Side-chain preferences of a nanobody designed against plant autophagy-related protein 8B

The surface that the nanobody covered on autophagy-related protein 8B, a ubiquitin-like protein of land plants, consisted of exposed strands flanked by helices and loops. It combined hydrophobic and aromatic side chains with several lysines and arginines. All structures and effects on binding described here were computed, and none was measured.

Target sequence: MAKSSFKLDHTLERRQAEANRIREKYSDRIPVIVEKAERSDIPDIDKKKYLVPADLTVGQFVYVVRKRIKLSPEKAIFIFVKNTLPPTAALMSAIYEENKDEDGFLYMTYSGENTFGLL

Starting nanobody sequence: EVQLVESGGGLVQPGGSLRLSCAASGFTFSSYTVAWFRQAPGKEREFVAESSKDWPPMYGASVVGRFTMSRDDSKNTVYLQMNSLRAEDTAVYYCAARRDGSSGNQYRYWGQGTLVTVSS

Numbering runs sequentially along each chain, without an antibody scheme. In the starting model, the binder's CDR2 loop lay against the strands through W55, P56 and M58, while CDR3 reached target Y26 and D28 and the framework met target Q60 and K67. Each step altered the working design, meaning the best sequence so far, and was judged against it.

The first step, G104Q, replaced a CDR3 glycine that grazed target K25. Computationally, the variant bound comparably to the working design, and it was not kept. The glutamine hydrogen-bonded to target D28 as binder N105 lost its bond to that residue, suggesting an even exchange.

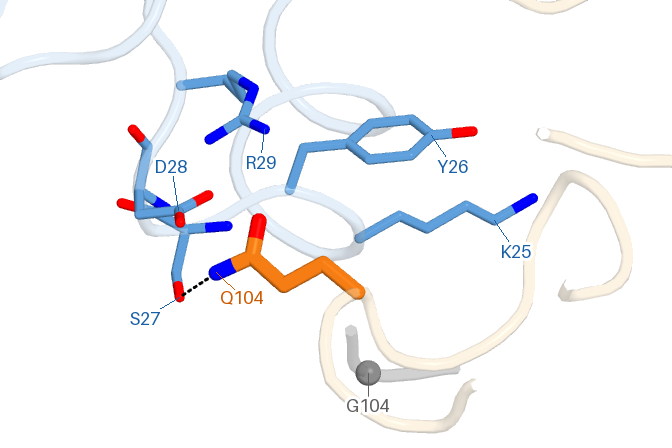
G104Q near target K25, Y26 and D28, with the old binder laid onto the new pose, the old residue gray, the new one orange and target residues blue. These views use one predicted model apiece and draw its polar contacts as dashes; the description keeps to bonds found in a majority of the models.

M58E changed a CDR2 methionine that rested on target Y50, L51, V52, P53 and V64. Following this change, the binder was predicted to bind less tightly, and methionine stayed. No reliable pose emerged, but burying a carboxylate among these largely nonpolar residues would probably be costly.

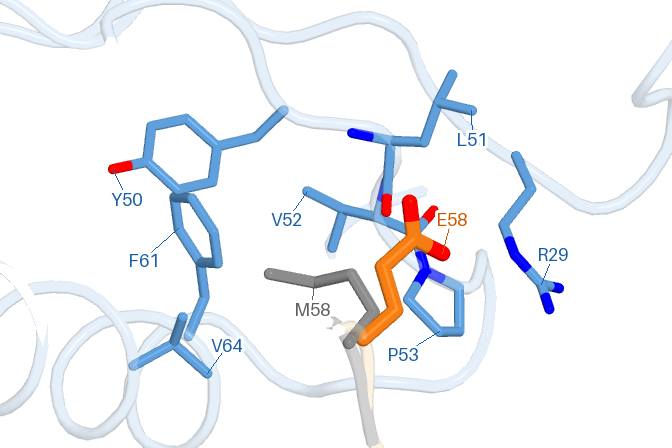
M58E laid onto the earlier pose, among target Y50, L51, V52, P53 and V64.

E50D shortened the CDR2 residue that formed a salt bridge with target R29. Modelled in complex, the variant seemed a stronger binder and became the working design. Aspartate made the same bridge, so the contacts did not explain the gain, although a shorter side chain may give up less freedom on pairing.

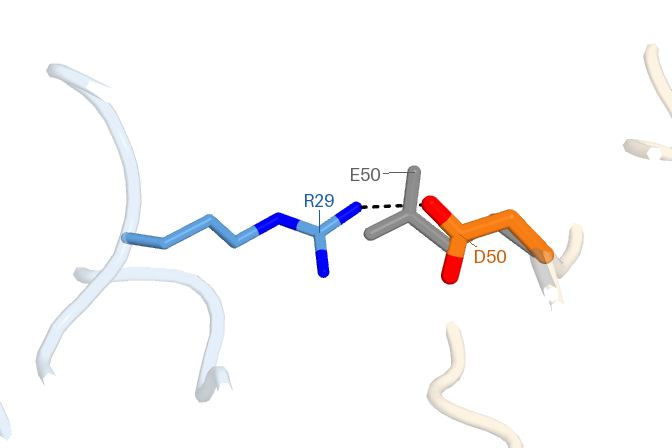
E50D beside target R29.

P57A + Y59F altered two CDR2 residues, a proline that brushed target V64 and R68 and a tyrosine that brushed target P53, L56 and V64. The pair was predicted to be binding-neutral and was set aside. Alanine made no stable contact, while phenylalanine stayed near target P53 and L56. Binder F47 and M58 gained packing against target R29 and F61, respectively, perhaps offsetting the lost hydrogen bond from binder T68 to target K67.

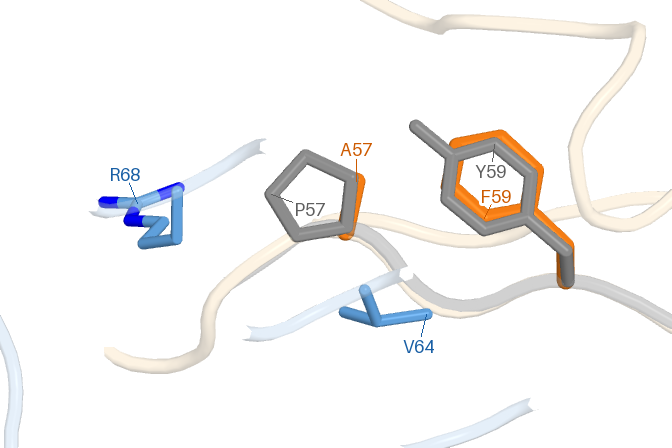
P57A + Y59F with target V64 and R68.

W55M + P57R replaced the same proline along with the tryptophan that lay against target I22, K49, Y50 and L51. With these changes, predicted affinity fell sharply, and both were discarded. The complex could not be modelled with confidence. Losing the broad indole ring or placing a positive charge near target R68 could each have contributed.

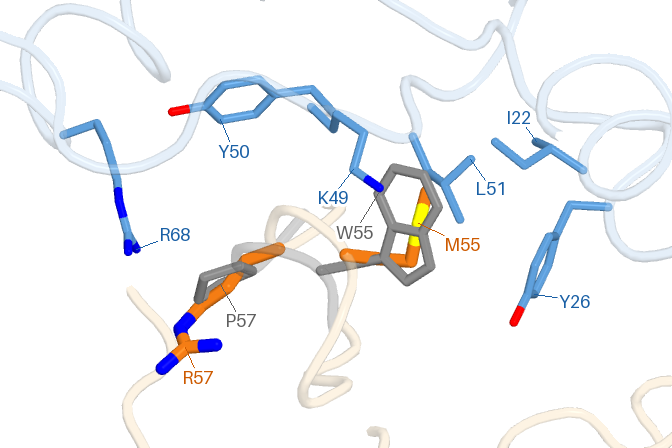
W55M + P57R laid onto the earlier pose, with target I22, K49, Y50, L51 and R68.

P56V replaced the CDR2 proline that sat against target K47 and Y50. In the calculations, this binder compared unfavorably with the working design and was dropped. Valine kept both contacts and reached target R68, and new hydrogen bonds appeared elsewhere, so the contacts did not account for the loss. Its branched side chain may have suited the loop poorly.

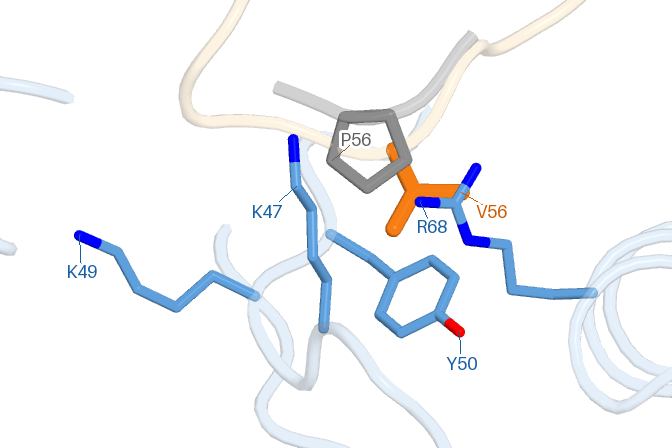
P56V with target K47, K49, Y50 and R68.

P56A put alanine in place of that proline, again next to target K47 and Y50. After this change, the binder was expected to bind much more tightly, and it became the working design. Alanine preserved the packing and formed a backbone-to-backbone hydrogen bond with target K49. The backbone of binder K53 also bonded to target K47, though it had done so with valine too. Unlike proline, both replacements have an amide hydrogen, so alanine's small size probably allowed the closer backbone pairing.

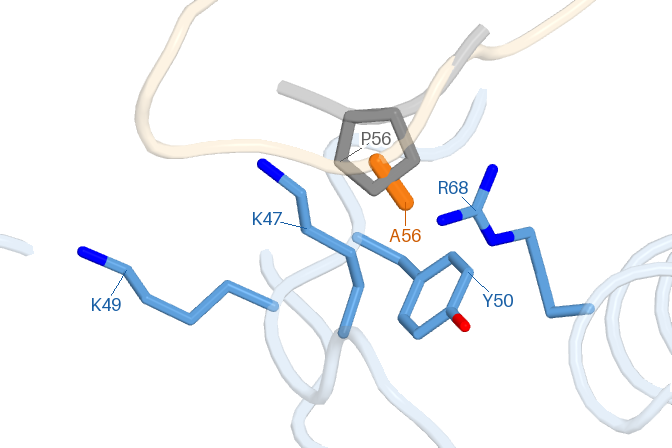
P56A with target K47, K49, Y50 and R68.

D54G removed a CDR2 aspartate in only glancing contact with target K49. The modelled variant appeared a much weaker binder and was rejected. Glycine remained near that lysine, but backbone hydrogen bonds from binder K53 to target K47 and from binder G104 to target K25 disappeared. The aspartate may have steadied the loop or complemented the nearby positive charge.

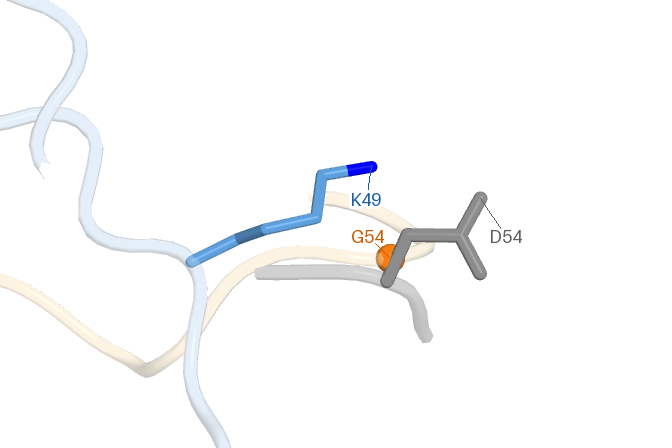
D54G beside target K49.

G101E changed a CDR3 glycine whose backbone hydrogen-bonded to target K25. The change was neutral for computed binding and was not retained. Glutamate found no lasting partner. Among other shifts, binder G104 lost its bond to target K25 and the backbone of binder D100 gained one, suggesting that the loop could reach this lysine in alternative ways.

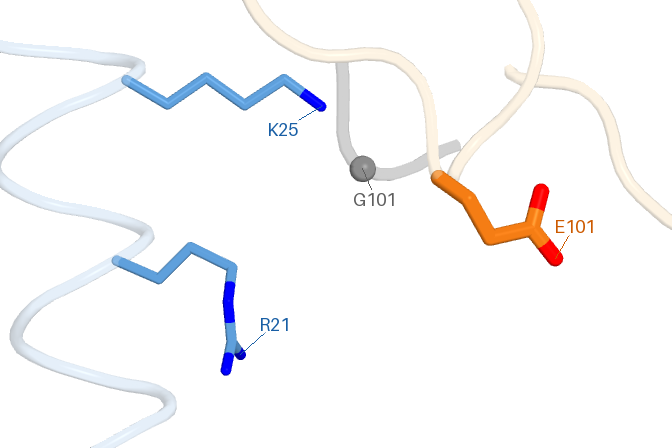
G101E with target R21 and K25.

G104D replaced the glycine whose backbone was by then paired with that of target K25. With aspartate, predicted affinity stayed about where it was, and the working design stood. The new residue only skimmed the lysine, and binder G101 lost its bond there, but binder S102 and N105 formed hydrogen bonds to it, apparently in compensation.

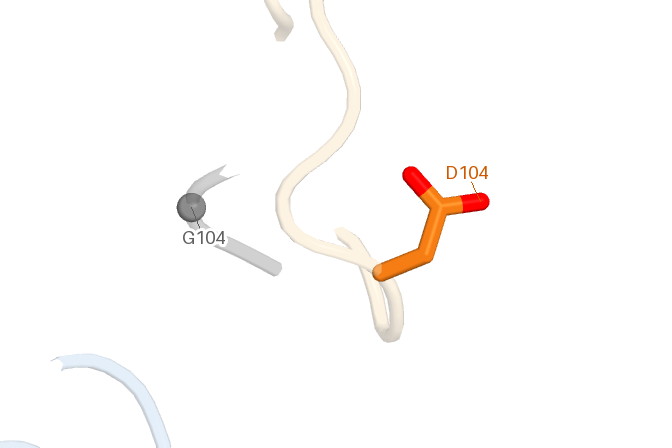
G104D, with the old binder laid onto the new pose.

Y59A truncated the tyrosine that lightly touched target P53, L56 and V64. Computationally, the alanine variant bound less well than the working design, so tyrosine was kept. Faint contacts with target P53 and L56 persisted. Since phenylalanine had been tolerated alongside P57A, the aromatic ring may have supported the binder's local structure.

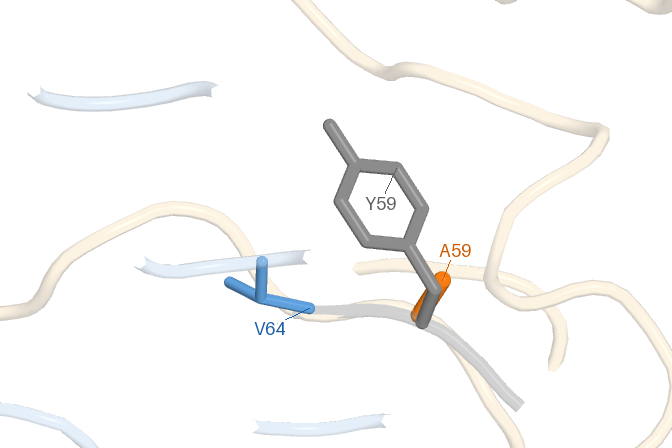
Y59A near target V64.

M58W + Y59K changed that tyrosine together with the methionine, which then contacted target V52, P53 and F61. Following these changes, the binder was predicted to hold the target far less tightly, and neither was adopted. No dependable pose was obtained. Tryptophan may have been too bulky, or lysine a poor substitute for the ring, but the step could not separate the two.

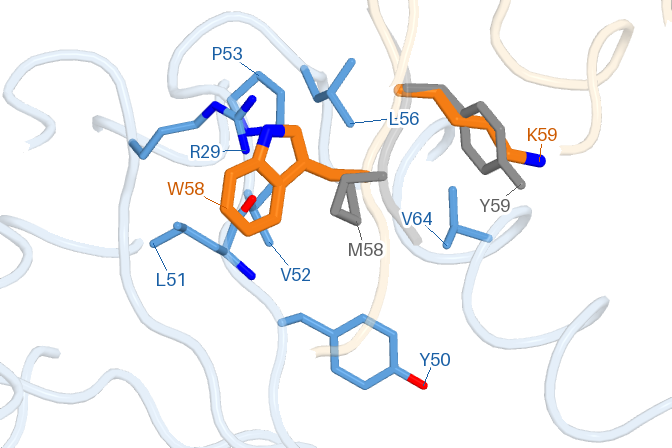
M58W + Y59K laid onto the earlier pose, with target Y50, V52, P53, L56 and V64.

R98Q replaced a CDR3 arginine that lay against target Y26 and hydrogen-bonded to it. In the model the variant seemed a stronger binder, and it was carried forward. Glutamine hydrogen-bonded to both target K25 and Y26, and binder S102 engaged the lysine in place of G101 and G104. A neutral amide plausibly preserved polar contact while relieving repulsion from that lysine.

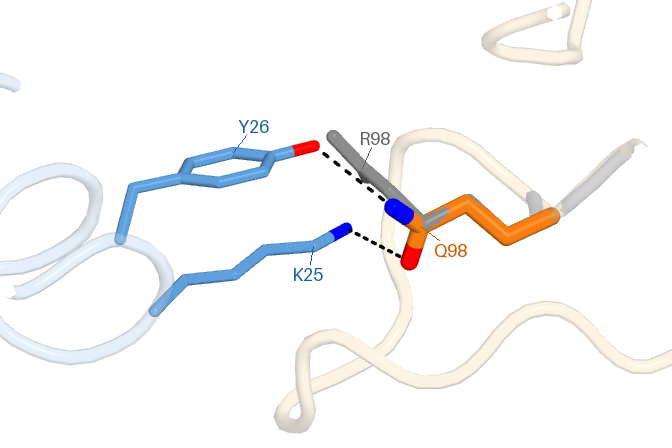
R98Q with target K25 and Y26.

D100E + S103T altered a CDR3 aspartate whose backbone bonded to target K25 and a serine at the margin of the same residue. Together they were predicted to be binding-neutral and were left behind. Glutamate only grazed the lysine and threonine had no consistent contact, which suggested that neither original side chain was essential.

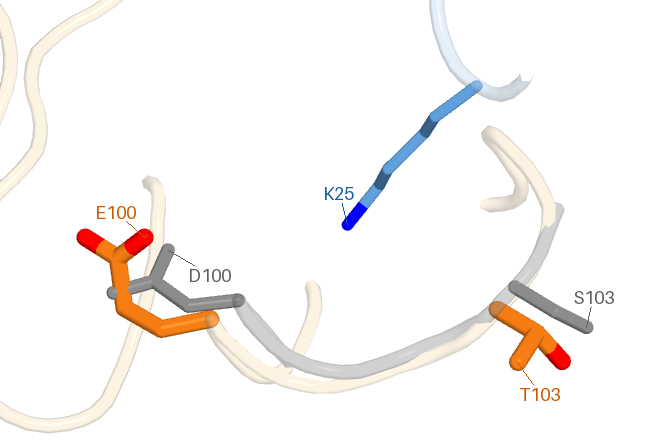
D100E + S103T near target K25.

Y59K was then made alone, at the tyrosine bordering target P53, L56 and V64. With lysine, computed affinity dropped steeply, and the change was rejected. Light contact with target P53 and L56 remained, while binder Q98 lost its hydrogen bond to target K25. These modest shifts hardly explained so large a loss, which may have reflected both the missing ring and a charge unsuited to a basic surface. Y59K might therefore have sufficed to spoil the earlier pair with M58W.

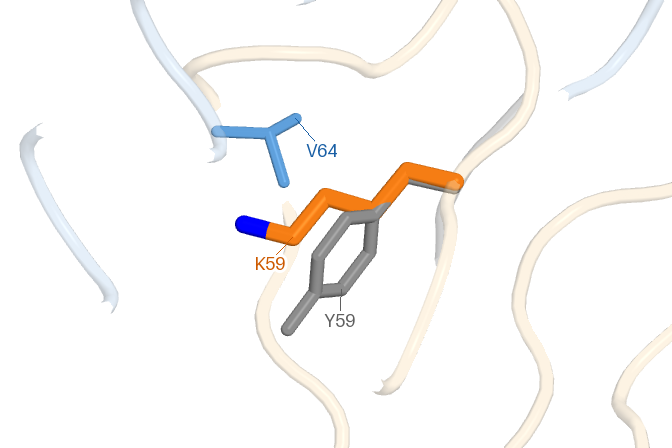
Y59K near target V64.

M58F + S102D replaced the methionine nestled among target Y50, V52, P53, F61 and V64, and the serine that bonded to target K25 through both backbone and side chain. By calculation, this binder compared very unfavorably with the working design and was discarded. Its pose was uncertain. A rigid ring may have fitted poorly where flexible methionine had lain, but the loss of the serine could also have been responsible.

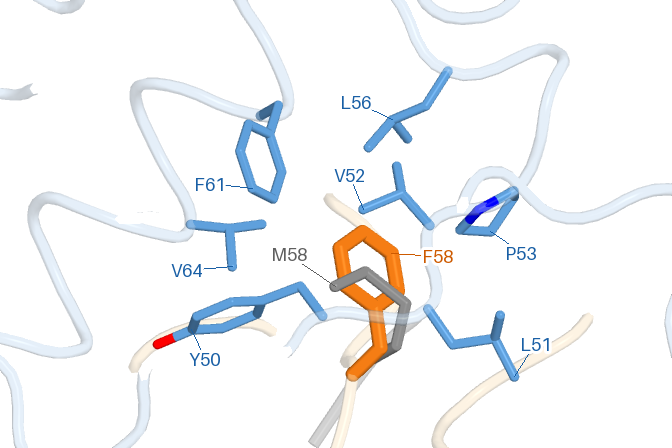
M58F among target Y50, V52, P53, F61 and V64.

P57E + G101S changed the proline at the edge of target V64 and R68, and a glycine that no longer had a stable contact. After these changes, the binder was expected to bind more tightly, and both entered the working design. Glutamate formed a salt bridge with target R68, whereas serine found no regular partner. Binder A56 also reached that arginine, and the backbone of binder S52 bonded to target K47. The new charge pair offered a plausible explanation, though neither change was tested alone.

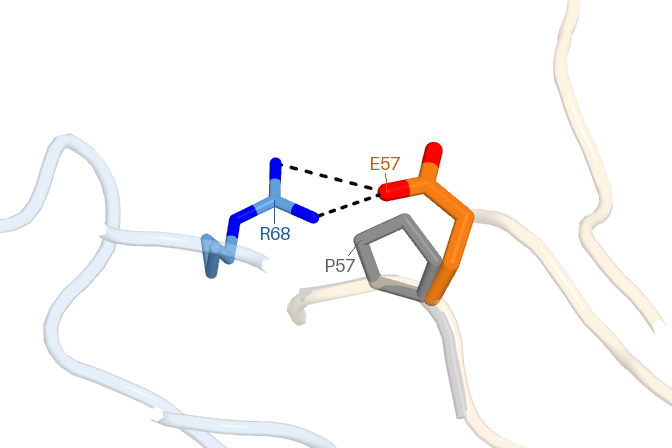
P57E beside target R68.

A56L + R99Y replaced the alanine that touched target K47, Y50 and R68 and paired with the backbone of target K49, along with a CDR3 arginine whose backbone bonded to target K25. The combination was a predicted loss for binding and was not kept. Both new residues preserved those contacts, but the bond from binder S52 to target K47 was lost. Crowding by leucine would agree with the valine result, although an effect of tyrosine could not be excluded.

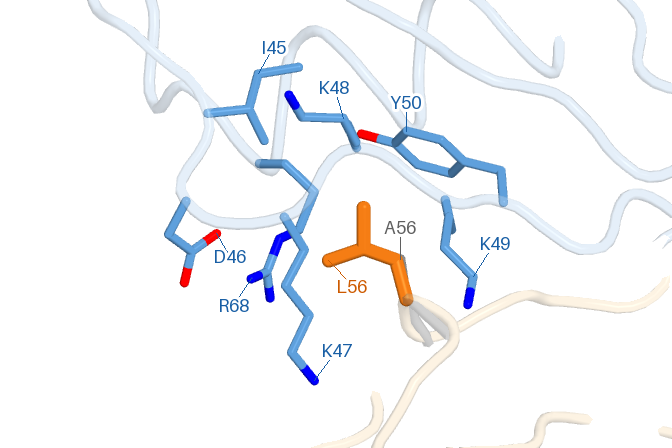
A56L with target K47, K49, Y50 and R68.

The best design overall carried E50D + P56A + P57E + R98Q + G101S. It was predicted to bind far better than the starting nanobody, and its interface was modelled with confidence.

Final nanobody sequence: EVQLVESGGGLVQPGGSLRLSCAASGFTFSSYTVAWFRQAPGKEREFVADSSKDWAEMYGASVVGRFTMSRDDSKNTVYLQMNSLRAEDTAVYYCAAQRDSSSGNQYRYWGQGTLVTVSS

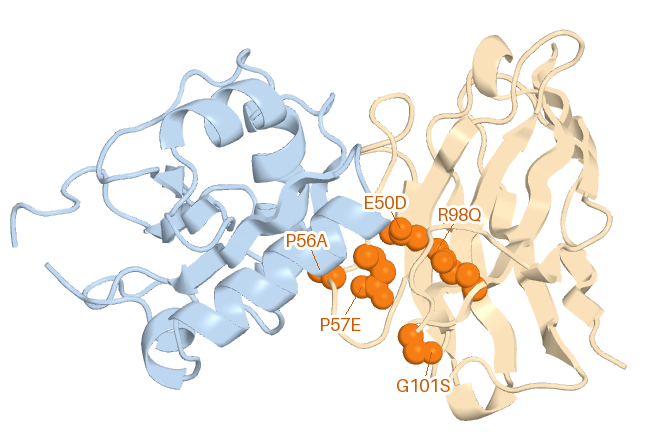
The final complex, with the target pale blue, the binder pale orange and side chains that differ from the start as orange spheres.

Taken together, the predictions favored a binder whose CDR2 carried the interface through hydrophobic packing and backbone pairing. Binder W55 covered target I22, P31, K49, Y50, L51 and F105, and binder M58 lay among target Y50, V52, P53, F61 and V64. Every variant that replaced this large aromatic or this flexible nonpolar side chain fared worse, although only M58E was tested singly. Between them, binder position 56 did best with a small alanine whose backbone could pair with target K49. Acidic residues at binder positions 50 and 57 matched target R29 and R68, with aspartate preferred at the former and glutamate at the latter supported only in combination with G101S. In CDR3, neutral, polar Q98 suited target K25 and Y26 better than arginine.

The predictions argued against a negative charge at binder position 58, larger aliphatic side chains at 56, glycine at 54, and loss of the aromatic ring at 59, especially to lysine. The last two positions mattered despite scarcely touching the target. By contrast, the changes at binder positions 100, 103 and 104, like G101E, mostly rearranged contacts near target K25 and left predicted binding much as it was.